Substitutions in a minibinder against a Roadblock/LAMTOR2 domain-containing protein

The target was a bacterial Roadblock/LAMTOR2 domain-containing protein.

Target sequence: MSDVVSATLSRLSRVPGVRSALIVDAEAGVPVASELGEGTSGEAVAALTASLFQRTERAARDAALGELGLLQLETDEGYVVVAGGRPLLVVVIADRDAQLGLIRLETDRAVEALR

Starting binder sequence: MEEEEEEEEPHFIKLRLELRRDDKWVFALGPAYVKGNGPDLYEQILDKIEKAIKEAKKFVKELEELEELE

In silico complex, binder last:
């Protein structure tokens, strides 16, 4: 039932450098489950990432470029990776020294597991 | 206004989008750079994304008119 959600989240949280991981209801913009690092507001992250993903997805569809599968932000503080679709988004927040390749791989696996 | 010339930490955010079209290819947009901080950062990110998507649409349309995409 929700065992896949819990297992997926635990796996993401164990990736070196991950500060927070969330499974977000893409339509409602709220966390379904999360493993949050210090200082992370799960509700704020869920709302902002879902909104950004949805608006980006809508823009891509309106332009007939395809479906959005991943949105990634790289900052001085680290990475934010948002992936998935409906009904769930996977959100990973990681330190700057994290291995982005591994985060991307595990994020893709998470999206597949939650289909 | 620009009191903190360049010692202000870089507020550049590197964007990457991955799109899937026609099952044949992943279309990556980026890197695109957004300079910003504070409460307007979200809107600046979205604005840059929308501009990049519009530019990509023009490019793809031109390629389709010149030659079939493979």
């Amino acid at each position: 039932m929700s065992d896949v959600v819990s297992a997926t989240l635990s796996r993401l949280s164990r990736v070196p450098g991950v500060r927070s991981a969330l499974i977000v209801d893409a339509e409602a913009g709220v966390p379904v489950a999360s493993e949050l690092g210090e200082g992370t507001s799960g509700e704020a992250v869920a709302a902002l990432t879902a909104s950004l993903f949805q608006r980006t997805e809508r823009a891509a569809r309106d332009a007939a470029l395809g479906e959005l599968g991943l949105l990634q932000l790289e900052t001085d503080e680290g990475y934010v990776v948002v992936a998935g679709g409906r009904p769930l988004l996977v959100v990973v927040i990681a330190d700057r020294d994290a291995q982005l390749g591994l985060i991307r791989l595990e994020t893709d696996r998470a999206v597949e597991a939650l289909r | 206004m620009e009191e903190e010339e360049e010692e202000e930490e870089p507020h550049f955010i590197k964007l990457r989008l991955e799109l899937r079209r026609d099952d044949k290819w992943v279309f990556a947009l980026g890197p695109a750079y957004v300079k910003g901080n504070g409460p307007d950062l979200y809107e600046q990110i979205l604005d840059k994304i929308e501009k990049a998507i519009k530019e990509a649409k023009k490019f793809v349309k031109e390629l389709e008119e010149l030659e079939e995409l493979e």

All structures and outcomes described here are computed predictions that have not been verified by measurement.

Step 1. L15Q and I53F were introduced into the starting binder, where Leu15, on the first strand, lay against target Leu73, and Ile53, on the helix, against target Ala59 and Ala60. The pair was predicted to make the binder bind worse and was dropped. The variant could not be placed reliably on the target. A polar glutamine in a hydrophobic contact or an oversized ring may have been responsible.

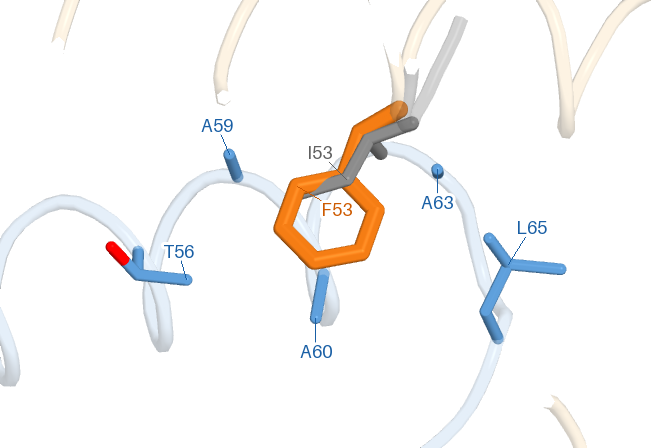
I53F is shown with the old side chain in gray, the new one in orange, and target Thr56, Ala59, Ala60, Ala63 and Leu65 in blue. In every panel, a dashed line is a polar contact in that particular model; the text follows the consensus of the predictions, so the two can differ.

Step 2. L17P replaced a strand leucine that touched target Thr56, Leu68 and Leu71, and I45V shortened a helix residue resting on target Leu52. In a word, the predicted result was worse, so the starting sequence remained the working design. No dependable binding geometry emerged. Proline probably distorted the strand, although the smaller valine could also have contributed.

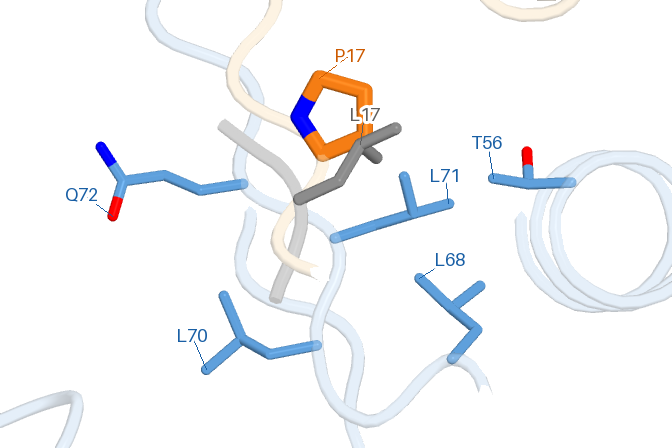
L17P is shown among target Thr56, Leu68, Leu70, Leu71 and Gln72.

Step 3. R21W exchanged a strand arginine that leaned on target Leu65. With this substitution, the modelled binder appeared to bind about as tightly, and the working design was unchanged. Trp21 of the binder met the same leucine, suggesting that the large ring offered little beyond what the aliphatic stem of arginine supplied.

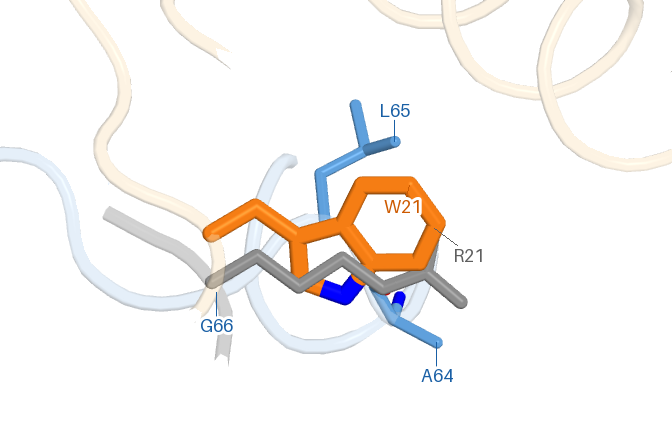
R21W is shown beside target Ala64, Leu65 and Gly66.

Step 4. R20P was combined with I45M. In the binder, Arg20 had formed a main-chain hydrogen bond with target Glu67, and Ile45 had touched target Leu52. Together the substitutions compromised the predicted affinity and were rejected. The variant's position on the target was uncertain. Proline lacks the amide hydrogen used in strand pairing, which made it the likelier cause, but its effect was not separated from that of methionine.

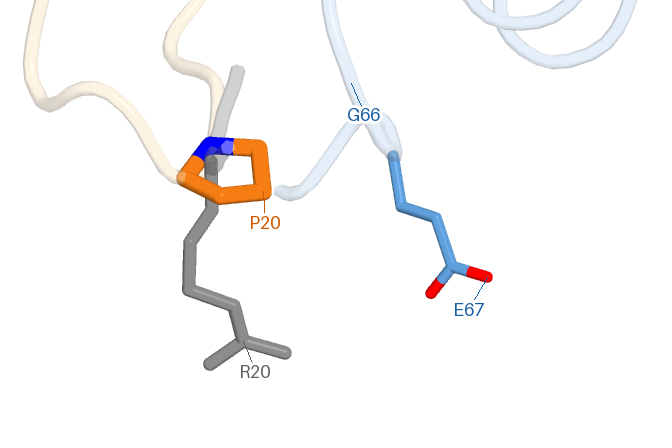
R20P is shown next to target Gly66 and Glu67.

Step 5. L15Q was paired with I53Y, replacing the binder leucine on target Leu73 and the isoleucine on target Ala59 and Ala60. The computed effect was to weaken binding, and neither was kept. As in step 1, no reliable complex was obtained. Both steps combined Gln15 with an aromatic residue at binder position 53, so polarity and bulk remained equally possible explanations.

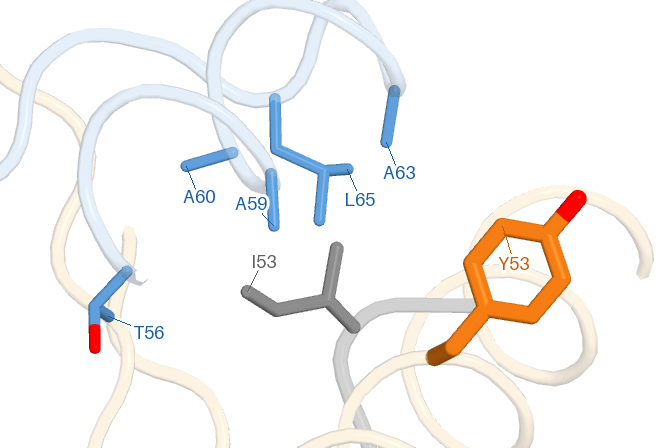
I53Y is shown with the variant laid onto the earlier design's pose, near target Thr56, Ala59, Ala60, Ala63 and Leu65.

Step 6. P10H altered a binder loop residue that had no consistent contact with the target. The variant was predicted to bind much as before and was not adopted. The histidine likewise found no lasting partner, which probably explained the indifference.

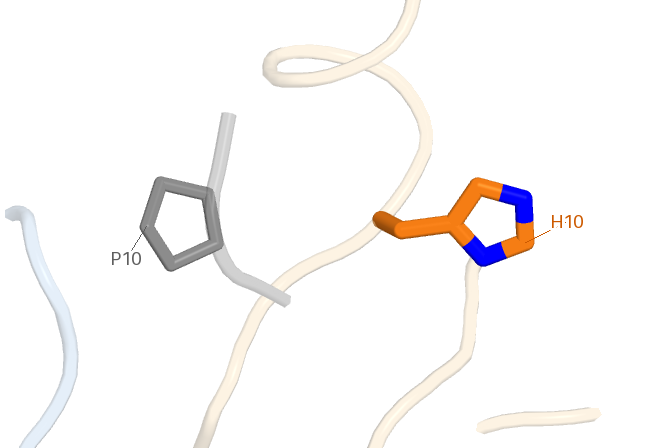
P10H is shown with the old binder laid onto the new pose and no target residue close enough to draw.

Step 7. A56F enlarged a helix alanine that touched target Leu65. The prediction was best summed up as neutral, and alanine stayed. The phenylalanine variant could not be positioned with confidence, however, so no contacts explained the result, and it was weak evidence that a ring would fit here.

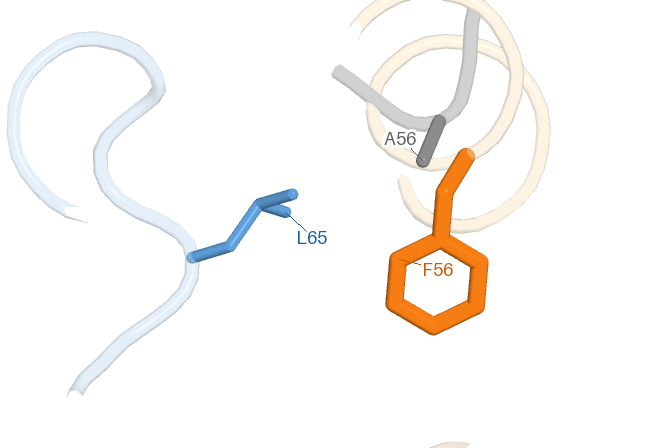
A56F is shown with target Leu65.

Step 8. I13F, Y42L and E43Y were made together. Binder Ile13 had rested on target Leu73 and Thr75, Tyr42 had packed against and hydrogen-bonded to target Ser51 and Leu52 (the latter through its backbone), and Glu43 had grazed target Arg55. The modelled binder appeared to hold the target about as tightly, and the set was not retained. Its Phe13 only brushed the target, Leu42 moved to target Leu48, Tyr43 had no stable partner, and Ile45 lost target Leu52. Meanwhile binder Phe12, Leu15 and Arg16 gained packing against target Asp76, Leu71 and Gln72, respectively, which may have offset the losses.

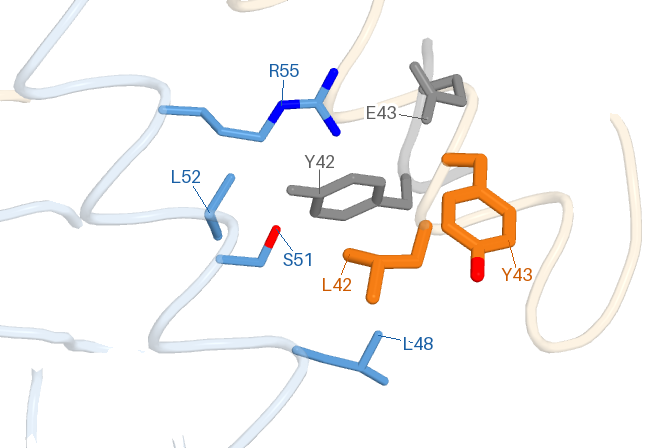
Y42L and E43Y are shown with target Leu48, Ser51, Leu52 and Arg55.

Step 9. R16Y was combined with F27I. Binder Arg16 had paired through its backbone with target Gln72 while lying near target Arg104, and Phe27, on the second strand, had touched target Leu65. The pair improved the predicted affinity and entered the working design. The tyrosine kept the backbone bond and also packed against Gln72, whereas the isoleucine only skimmed Leu65. Relief of repulsion between the two arginines, with the added packing, was a plausible reason, although neither substitution was tested alone.

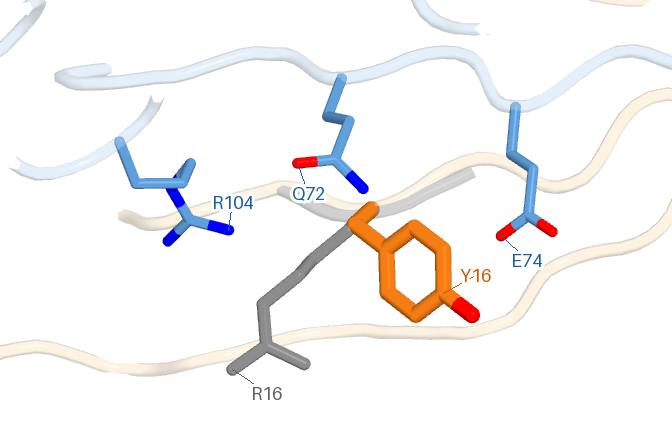
R16Y is shown with target Gln72, Glu74 and Arg104.

Step 10. I53E replaced the helix isoleucine lying against target Ala59 and Ala60. Its predicted effect was to weaken binding greatly, and it was discarded. No trustworthy arrangement of the complex was found. The two alanines offer nothing to compensate a buried carboxylate, so this single substitution suggested that the site needs a nonpolar side chain.

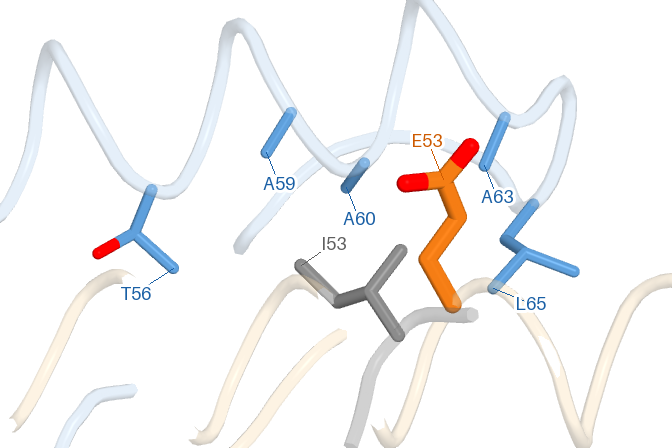
I53E is shown with the variant laid onto the earlier design's pose, near target Thr56, Ala59, Ala60, Ala63 and Leu65.

Step 11. K14Y, L15V and Y42V were introduced together. Binder Lys14 had paired with and lain against target Glu74, Leu15 had touched target Leu73, and Tyr42 had hydrogen-bonded to target Ser51 and the Leu52 backbone. The three were predicted to make the binder bind worse and were set aside. Its Tyr14 kept only the backbone bond, Val15 still reached target Leu73, Val42 traded the tyrosine's contacts for target Leu48, and Val60 lost target Leu65. Reduced packing may have mattered, since losing the same hydrogen bonds had been tolerated in step 8.

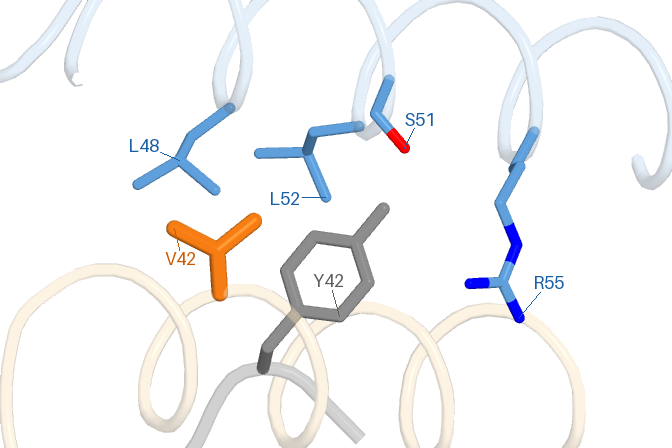
Y42V is shown with target Leu48, Ser51, Leu52 and Arg55.

Step 12. L19I changed a strand leucine nestled against target Ala60, Leu65 and Leu68. In a word, the prediction was better, and the substitution was carried forward. The isoleucine touched target Ala60, Leu65, Gly66 and Glu67, and farther along, binder His11 gained a hydrogen bond to target Asp76. Beta-branched residues favor strands, so isoleucine may have steadied the pairing while preserving the hydrophobic contact.

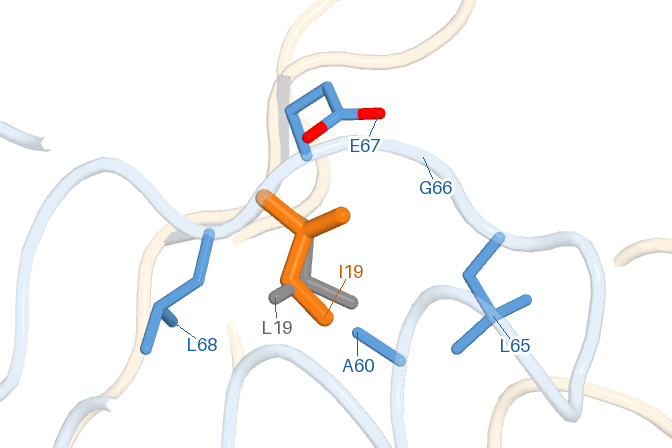
L19I is shown among target Ala60, Leu65, Gly66, Glu67 and Leu68.

Step 13. R21Y was combined with I53V. Binder Arg21 by now hydrogen-bonded to the backbone of target Ala64 and Leu65 as well as leaning on the latter, and Ile53 still covered target Ala59 and Ala60. The modelled binder appeared to bind far less tightly, and the pair was rejected. The tyrosine touched Leu65 without the hydrogen bonds, and the valine met Ala59 and Leu65 but no longer Ala60. Either loss, or both, could have accounted for the decline.

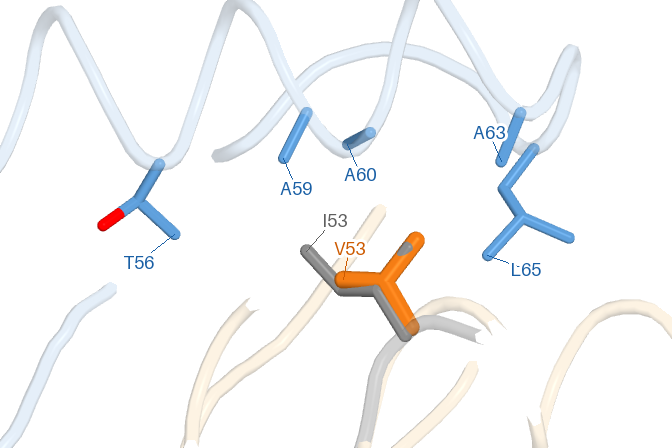
I53V is shown with target Thr56, Ala59, Ala60, Ala63 and Leu65.

Step 14. R20K and E50N replaced a strand arginine paired through its backbone with target Glu67 and a helix glutamate that grazed target Ala59. They gave an improved computed affinity, and both joined the working design. The lysine kept the backbone bond but lay near the similarly charged target Arg115, and the asparagine still made only marginal contact. These contacts did not explain the gain.

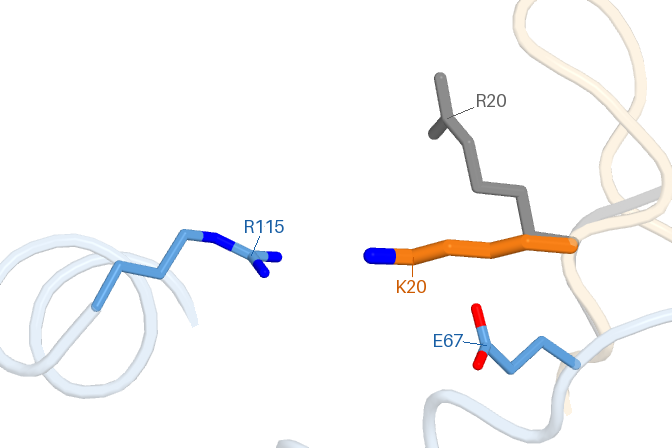
R20K is shown with target Glu67 and Arg115.

Step 15. I13V, D22P and A56K were made together. Binder Ile13 had touched target Leu73 and Thr75, the loop residue Asp22 had no regular partner, and Ala56 had met target Leu65. The set was predicted to weaken binding and was not kept. The new residues had the same partners as the old, but binder His11 lost its hydrogen bond to target Asp76. A constrained loop or a charge beside the target leucine might also have been costly.

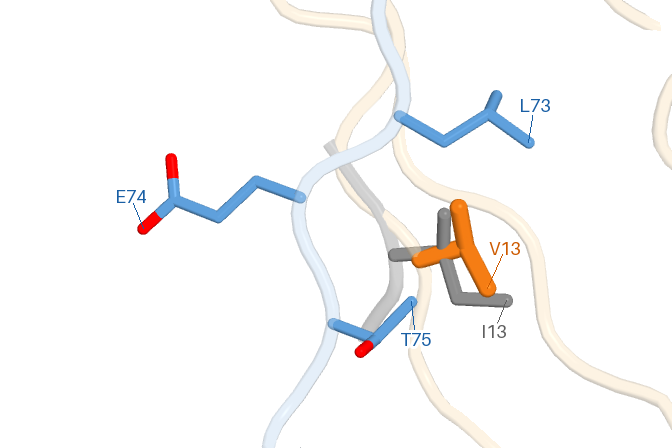
I13V is shown beside target Leu73, Glu74 and Thr75.

Step 16. L15I, R21H and G36A were combined. Binder Leu15 had rested on target Leu73, Arg21 had bonded to the backbone of target Ala64 and Leu65, and Gly36 lay in a loop without steady target contact. The three were predicted to make the binder bind better and were adopted. Its Ile15 kept target Leu73, His21 both hydrogen-bonded to and packed against target Leu65, Ala36 stayed uninvolved, and His11 gained packing on target Asp76. A strand-favoring isoleucine and a compact hydrogen-bonding ring may each have helped, but their shares were unresolved.

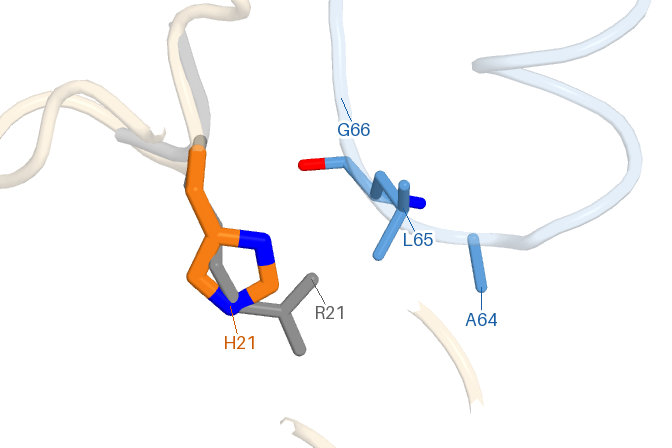
R21H is shown beside target Ala64, Leu65 and Gly66.

Step 17. I45P and L46P replaced neighboring helix residues that both touched target Leu52, the second also reaching target Arg55. The prediction, in short, was far worse, and the working design stood. Neither proline held a contact, and binder Tyr42 lost its bond to target Ser51, while binder His11 no longer packed against target Asp76. Consecutive prolines probably broke the helix, outweighing new polar links from binder Lys14 and Tyr16 to target Glu74.

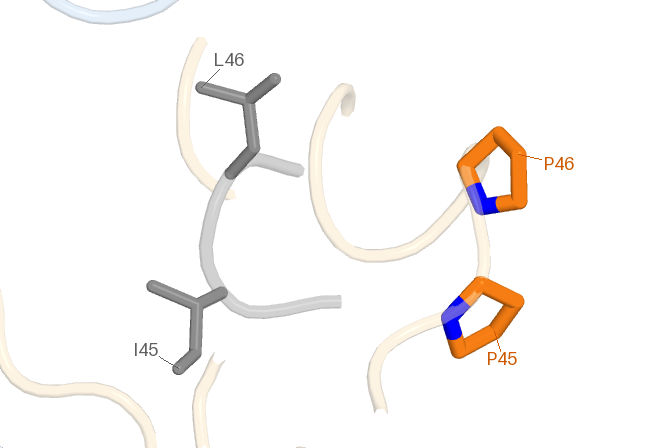
I45P and L46P are shown with the old binder laid onto the new pose and no target residue close enough to draw.

Step 18. I13V shortened the binder residue on target Leu73 and Thr75, and D47E altered a helix position with no persistent target contact. The modelled binder appeared to bind about as tightly, and neither was retained. The valine kept both partners, and binder Lys14 gained a salt bridge to target Glu74. This hinted that the decline in step 15 arose from D22P or A56K, although the background differed.

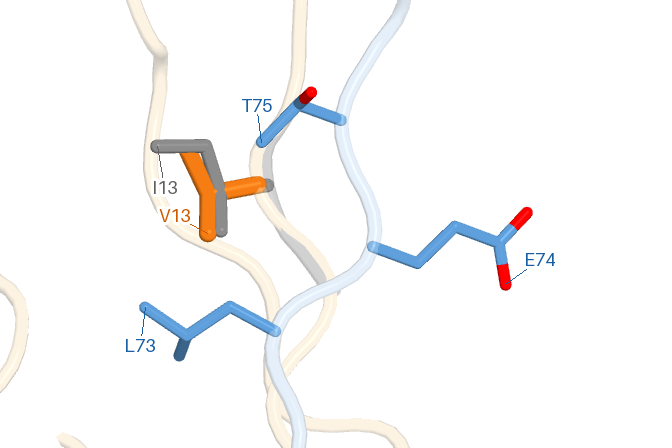
I13V is shown with target Leu73, Glu74 and Thr75.

Step 19. K35S, on the binder's third strand, was combined with F59I and E65A on its helix, all at positions lacking steady target contact. Predicted affinity was essentially conserved, and the set was not adopted. The replacements also stayed clear of the target, which probably explained the outcome.

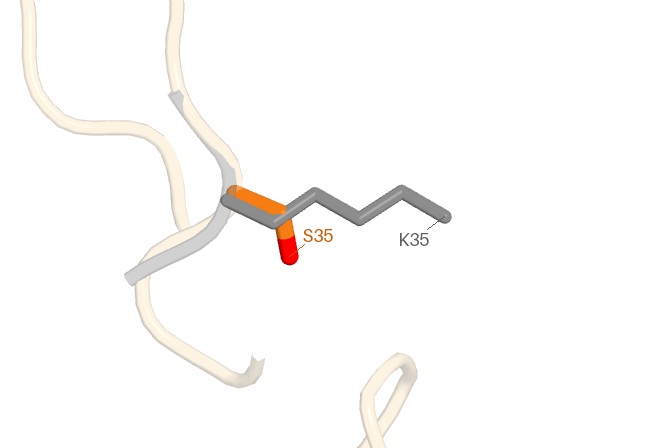
K35S is shown with no target residue close enough to draw.

The best design overall was the working design from step 16, carrying L15I, R16Y, L19I, R20K, R21H, F27I, G36A and E50N. It was predicted to bind far better than the starting binder, and its interface was modelled with confidence.

Final binder sequence: MEEEEEEEEPHFIKIYLEIKHDDKWVIALGPAYVKANGPDLYEQILDKINKAIKEAKKFVKELEELEELE

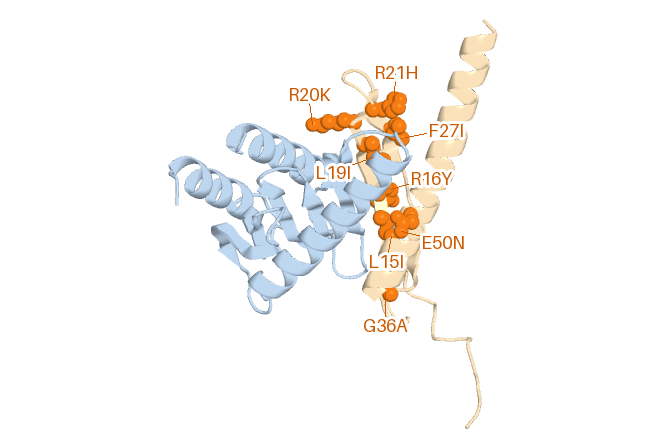
The final complex is shown with the target in pale blue, the binder in pale orange, and side chains that differ from the start as orange spheres.

The predictions favored a binder strand that pairs with the target's edge from Glu67 to Glu74, using the backbone at binder positions 14, 16, 18 and 20. Among these, Glu18 formed a salt bridge with target Arg104, and an uncharged tyrosine at 16 accompanied a gain. The alternating binder positions 13, 15, 17 and 19 suited aliphatic side chains facing target Leu73, Leu71, Leu68 and Leu65, with isoleucine preferred over leucine at 19. At the two ends, binder His11 and His21 hydrogen-bonded to target Asp76 and the Leu65 backbone.

The favored binder helix laid Ile45, Leu46 and Ile49 over target Leu52, Ile53 over target Ala59 and Ala60, and Val60 against target Leu65. Its Tyr42 bonded to target Ser51, though it was replaceable in one combination. The predictions argued most directly against a negative charge at binder position 53, and every combination that changed this isoleucine also fared worse. Variants with proline in the pairing strand or the helix, or glutamine at binder position 15, were disfavored as well, while changes confined to positions away from the target brought no predicted benefit.